Mutating a minibinder against a bacterial DUF5615 protein

The target is a bacterial DUF5615 domain-containing protein.

Target sequence: MTLWIDNQLPPALAAWMRATFSIECLPIRDLNLQRASDSEIFSAARSASVVVMTKDADFVELLEKHGVPPRVVLVTCGNTSNARLRRLVRVAWPAVLTMLERGEALVELGARDSRRLKVLPCSLENFWSRRSDLNR

Starting binder: QLYRMEFTIYSRRRGDEITLRTLSKNAALFSETFRIFLKGVRDDLADDDDDDDDDVRLIIAPPSLTPAAAQ

Predicted starting complex, target first:
Amino acid sequence: MTLWIDNQLPPALAAWMRATFSIECLPIRDLNLQRASDSEIFSAARSASVVVMTKDADFVELLEKHGVPPRVVLVTCGNTSNARLRRLVRVAWPAVLTMLERGEALVELGARDSRRLKVLPCSLENFWSRRSDLNR
Amino acid sequence: QLYRMEFTIYSRRRGDEITLRTLSKNAALFSETFRIFLKGVRDDLADDDDDDDDDVRLIIAPPSLTPAAAQ
Repeated sequence: MTLWIDNQLPPALAAWMRATFSIECLPIRDLNLQRASDSEIFSAARSASVVVMTKDADFVELLEKHGVPPRVVLVTCGNTSNARLRRLVRVAWPAVLTMLERGEALVELGARDSRRLKVLPCSLENFWSRRSDLNR
Repeated sequence: QLYRMEFTIYSRRRGDEITLRTLSKNAALFSETFRIFLKGVRDDLADDDDDDDDDVRLIIAPPSLTPAAAQ
């Protein structure tokens, strides 16, 4: 598969994705799409049958209107360092790739600061594991 | 019919909450993708900066039908 990295994501993510997962990956600025509208980027991605990784929810609307291709990975994260973004992707990408290969049109990959943790429902406590339990 | 699949992991130590979401016609994908996601989380937690008292909690929403499936 081929992955295009939209402008809201760091272009260096493309090189990192290539090195980490051995996939074809390009930032859209390398395709002379840096000034293109979302609709123009979507149309180019459709013609090339690629996956678009983006933070821009407008791609979800375009996908709803036109269908696959392209497939879309929507990244929803707040203010995030490049290092935290790479760790998020490193953790999640094998599952994301499996979803895309199985035919999913849209996969959302989200992250947020969890330093203010909510109280979790008691009904879920029976399925919870601590890190020590996960290491077994 | 479309199913909503959602996986959420958070770690107090790392200050992270990671969520994957999709809408799928194939509910059978839930088990496969969950195992792969969990492996990614476990591999990340095994990095050399680990402390044995890290508190990791997993929140899993089972696949659910979207409103468009009410026929």

All structures and binding effects here are predicted by computer rather than measured in a laboratory.

1. What does I18K/R21L/R42Q/L58P do to the starting binder, our first parent? The binder's I18 rests on target L88, and R21 holds target E108 through both a backbone hydrogen bond and a salt bridge. R42 bonds to the backbone of target L134, while L58 grazes target W128. Result: The variant underperforms the parent badly in silico. No reliable complex is predicted. A charge beside leucine, a lost salt bridge and a proline within a strand are all plausible causes.

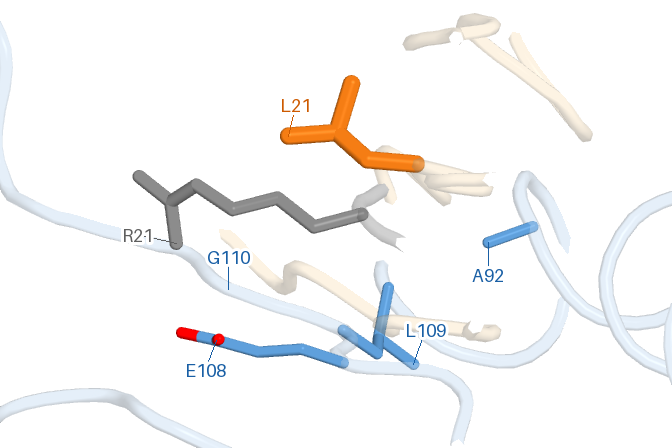
R21L is overlaid on the parent's pose, with the old side chain gray, the new one orange and target A92, E108, L109 and G110 blue. The close-ups each come from a single predicted structure, whose polar contacts are dashed; only those that persist from model to model count as bonds in the text.

2. How does D16N/L20T/D51Y fare? The binder's D16 forms a salt bridge with target R84, L20 nestles among target A95, V96, M99, V107 and L109, and the D51 backbone bonds to target R131. Result: In silico, it underperforms by a wide margin. Its placement is uncertain. Small, polar threonine probably suits that hydrophobic patch poorly, and asparagine cannot keep the salt bridge, but neither mutation is tested alone.

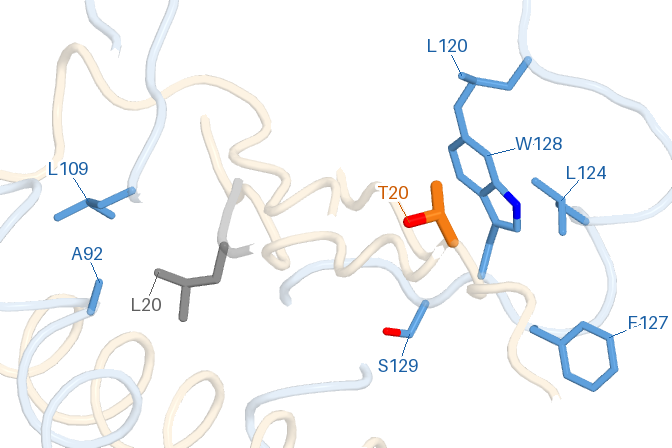
L20T is shown on the parent's pose with target residues including A92, L109 and L120.

3. What follows from R21L/R57A? The binder's R21 pairs its charge with target E108, and R57 lies against target L120 and W128. Result: This pair underperforms in silico, leaving no dependable pose. Leucine could preserve the backbone bond but has no charge to offer glutamate, which may matter, as may shortening residue 57.

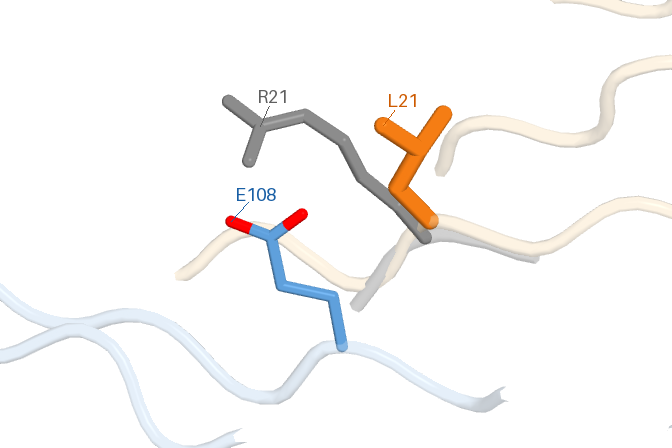
R21L appears with target E108, superimposed on the parent's pose.

4. What about G40F alone? G40, in the binder's helix, only brushes target V91. Result: The mutation underperforms the parent in silico. The binder can no longer be placed with confidence. Glycine lets a helix approach its partner closely, so a bulky ring likely lacks room here.

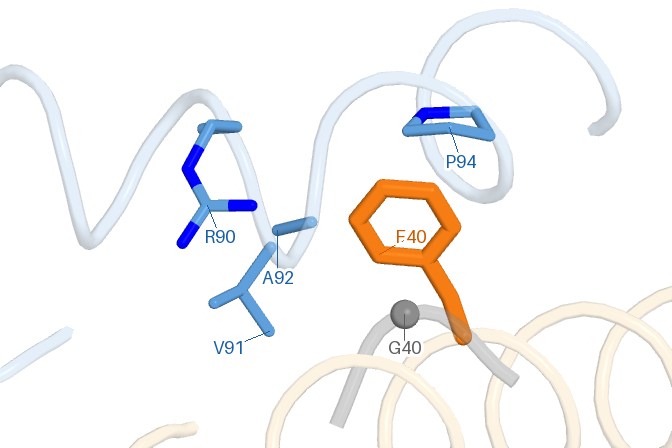
G40F is laid onto the parent's pose with target R90, V91, A92 and P94.

5. Does S24N/D55E help or hurt? S24, on the binder's second strand, hydrogen-bonds to target E104, while loop residue D55 has only glancing contact with target R130. Result: The variant underperforms in silico, and its pose is unresolved. Asparagine can also donate a hydrogen bond, but its longer reach may fit less well. An effect of D55E cannot be excluded.

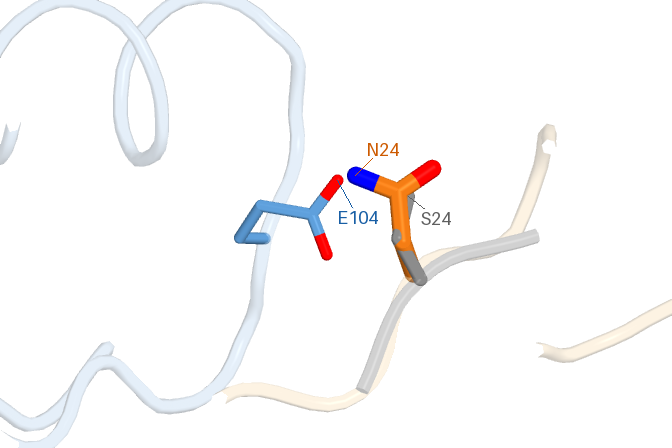
S24N is drawn on the parent's pose with target E104.

6. How does R4L/L23I compare? R4, on the binder's first strand, has no lasting target contact, and L23 skims target E104 and L106. Result: It outperforms in silico and becomes the parent. The pose shifts, with L4 and I23 both meeting target W128, and I23 and Q71 lying against target R131. Gathering hydrophobic side chains around the tryptophan is a plausible benefit, though the credit belongs to the pair.

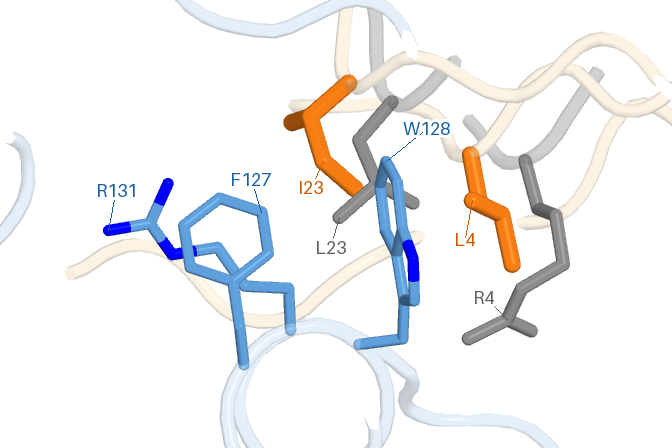
L23I and R4L are shown with target F127, W128 and R131, the old binder overlaid on the new pose.

7. What happens with D16G/I23Q/S24R/L29F? The binder's D16 pairs with target R84, I23 contacts target W128 and R131, S24 bonds to target E104, and L29 leans on target R102. Result: The combination underperforms severely in silico. With no trustworthy pose, the cause stays open. Glycine removes a salt bridge and may loosen the strand, while glutamine makes a hydrophobic contact polar.

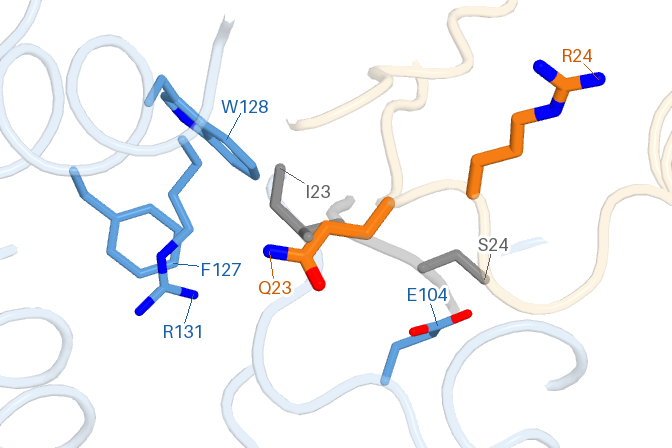
I23Q and S24R are placed on the parent's pose with target E104, F127, W128 and R131.

8. What does one extra methylene do in D16E? The binder's aspartate forms a salt bridge with target R84. Result: Glutamate outperforms it in silico and is carried forward. E16 keeps the bridge, also packs against target R84 and makes a backbone hydrogen bond to target S114. Its longer reach seems to outweigh losses elsewhere, as L20 leaves target A92 and V96 and F37 leaves target A95.

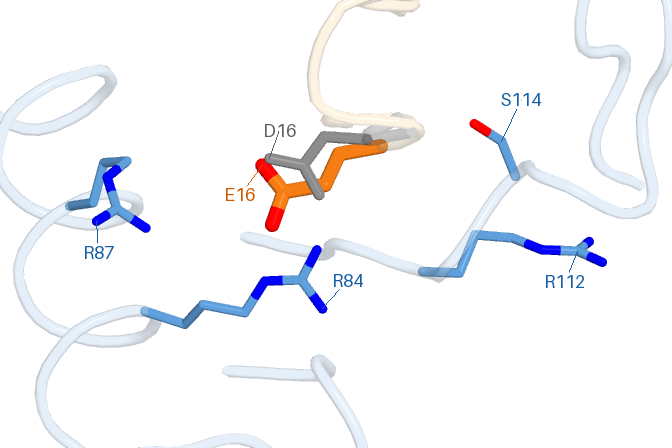
D16E is shown with target R84, R87, R112 and S114.

9. Where does E17A/I18V/R21P/K25H lead? The binder's E17 and R21 pair backbone to backbone with target R112 and E108, respectively, and R21 adds its salt bridge and a contact with target W128. I18 sits on target L88, and K25 hardly reaches target E104. Result: In silico, the variant greatly underperforms. No convincing pose emerges. Proline lacks both a backbone NH and a charge, so disrupted pairing at position 21 is a likely contributor.

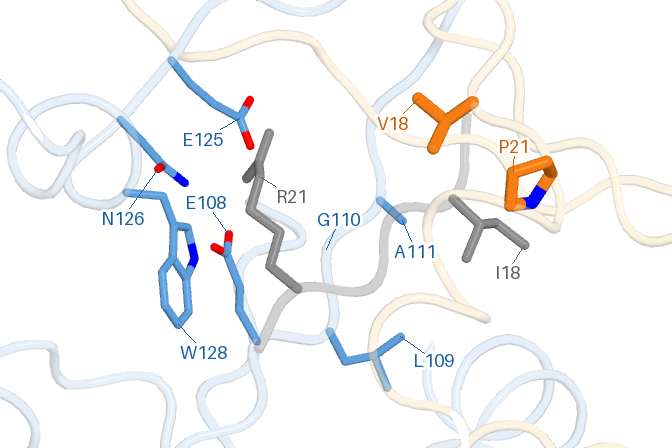
R21P and I18V are superimposed on the parent's pose with target residues including E108, L109, G110 and A111.

10. What is the effect of L2R/T33V? The binder's L2 makes no persistent target contact, while T33, in the helix, touches target M99. Result: The variant performs about level with the parent in silico and is not kept. V33 still touches target M99, and R2 just grazes target N135. Valine and threonine are similar in shape, which may be what this contact needs.

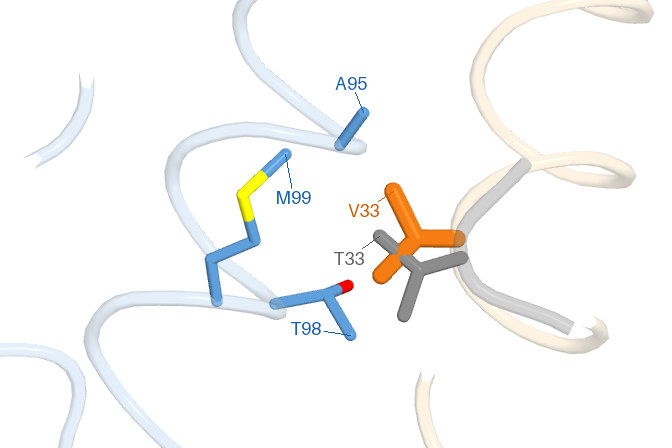
T33V appears with target A95, T98 and M99.

11. How does the binder respond to E17L/L20E/L29T/A68L? Its E17 pairs with and lies against target R112, L20 contacts target M99 and L109, L29 rests on target R102, and A68 brushes target R131. Result: It underperforms heavily in silico, without a reliable pose. Burying glutamate in a hydrophobic patch is a likely cost, consistent with the variant containing L20T, although other mutations accompany both.

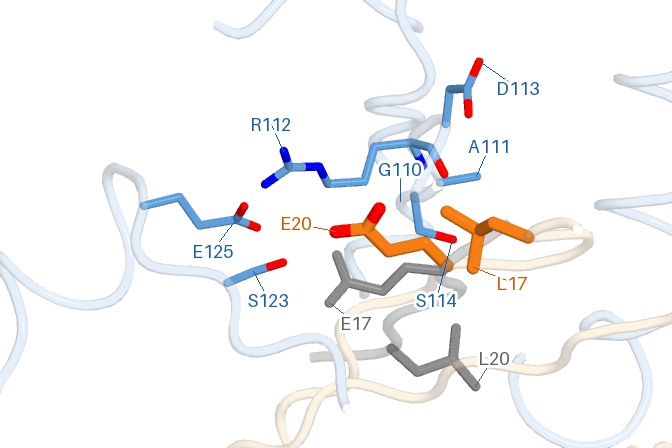
L20E and E17L are overlaid on the parent's pose with target residues including G110, A111 and R112.

12. What comes of G40A/A68V? The binder's G40 and A68 make only faint contact with target V91 and R131, respectively. Result: The pair underperforms in silico. Yet A40 now packs against target V91 and P94, V68 meets target S132, E16 gains a salt bridge with target R87, and F37 regains target A95. These added contacts do not explain the decline.

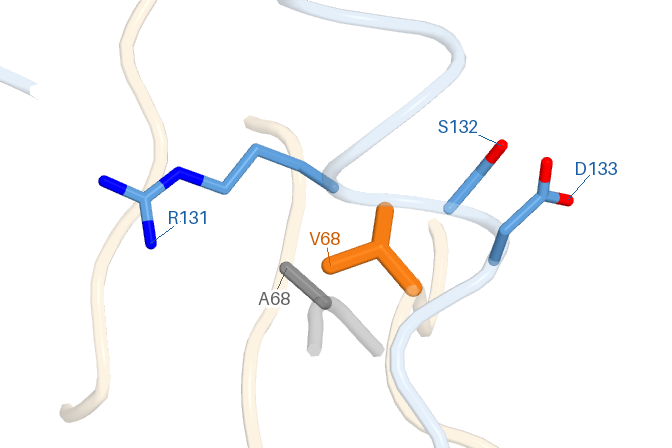
A68V is shown with target R131, S132 and D133.

13. And E17A/V41F? The binder's E17 has a backbone bond and a packing contact with target R112, and V41 sits against target V91. Result: This variant falls far behind, underperforming the parent in silico. A17 retains only the backbone bond, F41 still meets target V91, and L20 gains target V107. The contacts offer no clear cause, though the ring may crowd the helix interface, as suspected for G40F.

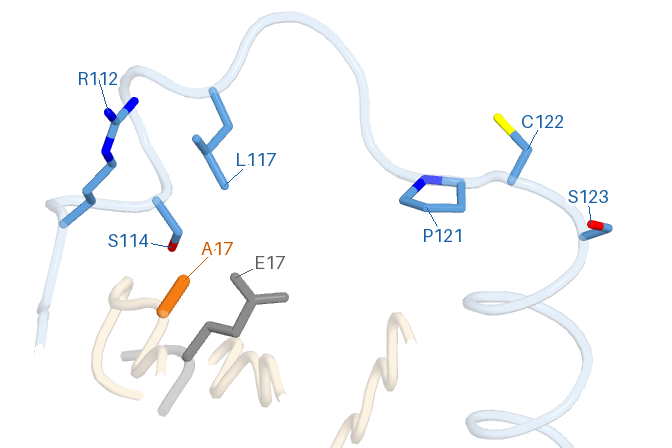
E17A is drawn with target residues including R112, S114 and L117.

14. How does S11D/E17L/G40A/A68V turn out? The binder's S11 has no stable target contact, E17 bonds to and rests on target R112, and G40 and A68 skim target V91 and R131. Result: The four together outperform in silico and give the new parent. D11 makes no steady contact, L17 keeps the backbone bond, A40 meets target V91 and P94, V68 grazes target S132, and F37 regains target A95. Since G40A/A68V underperforms on the same parent, adding S11D/E17L makes the difference. Contacts do not show why, but leucine may favor the strand shape more than glutamate or alanine does.

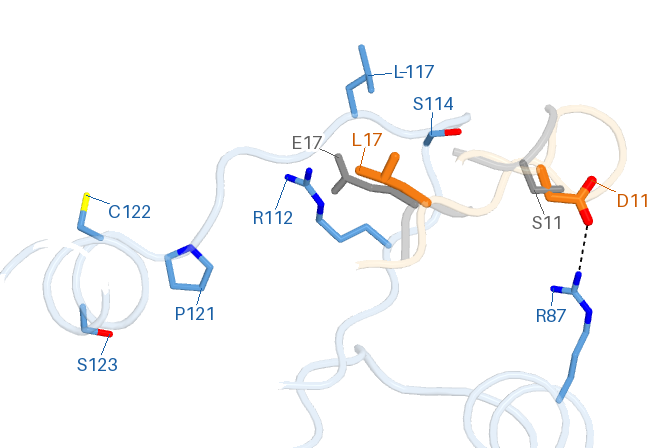
E17L and S11D appear with target residues including R87, R112, S114 and L117.

15. What does L4D/I18V bring? The binder's L4 lies on target W128, and I18 on target L88. Result: In silico, it underperforms sharply. The pose shifts and D4 loses hold of the target, while V18 still touches target L88. L17 gains target L124, but R21 stops packing against target E108 and W128, and T22 against target V107. Aspartate probably suits the tryptophan poorly, though the smaller residue 18 may share the blame.

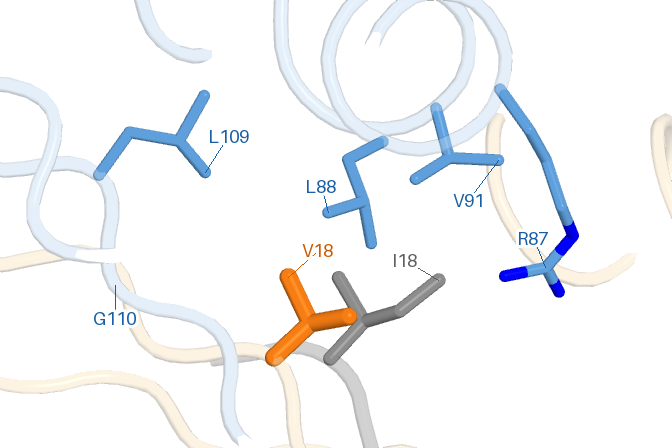
I18V is shown with target R87, L88, V91, L109 and G110.

16. How does K25R/F30I/T33V perform? The binder's K25 and F30 have no consistent target contact, and T33 touches target M99. Result: The variant outperforms the parent in silico and replaces it. V33 stays on target M99, while R25 and I30 form no lasting contacts. E32 gains target T98, F7 loses target M99, and T22 loses target V107. T33V changes little when paired with L2R, so an indirect effect of the other mutations is possible, but the contacts do not settle it.

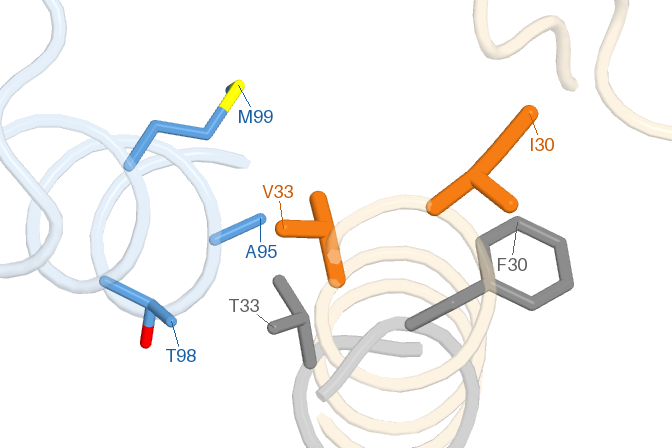
T33V and F30I are drawn with target A95, T98 and M99.

The best design carries R4L/S11D/D16E/E17L/L23I/K25R/F30I/T33V/G40A/A68V. It far outperforms the start in silico, and its interface is predicted with confidence.

Final binder: QLYLMEFTIYDRRRGELITLRTISRNAALISEVFRIFLKAVRDDLADDDDDDDDDVRLIIAPPSLTPVAAQ

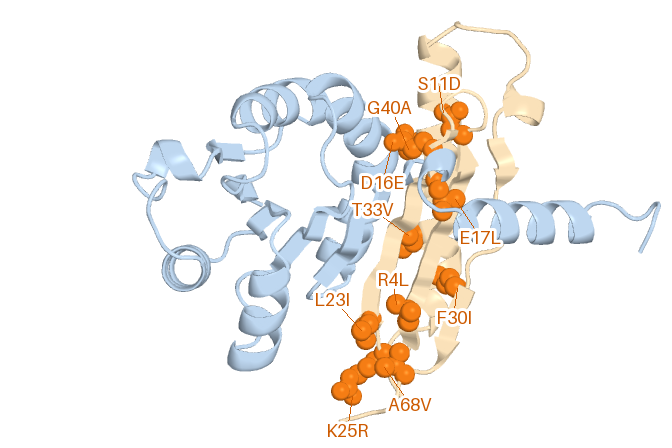
The final complex shows the target in pale blue and the binder in pale orange, with side chains that differ from the start as orange spheres.

The predictions favor a binder strand paired with the target's backbone, joining binder positions 15, 17, 19 and 21 to target S114, R112, G110 and E108. Along it, they favor hydrophobic I18 against target L88 and L20 against target M99 and L109, with R21 opposite target E108 and S24 bonding to target E104. Glutamate at 16, facing target R84, is the only gain isolated by a single mutation, so the other preferences are less certain.

On the binder's helix, the favored design sets compact V33, A40 and V41, along with I36 and F37, against the target helix from V91 to M99. Acidic E32 and D44 flank them, pairing with target R102 and R87. Hydrophobic residues at binder positions 4 and 23 help as a pair, although their contacts with target W128 do not persist in the final model. The predictions argue against phenylalanine at 40 and, more tentatively, against a ring at 41, polar residues at 20, lysine or valine at 18, aspartate at 4, loss of charge at 16 or 21, and proline in the pairing strand.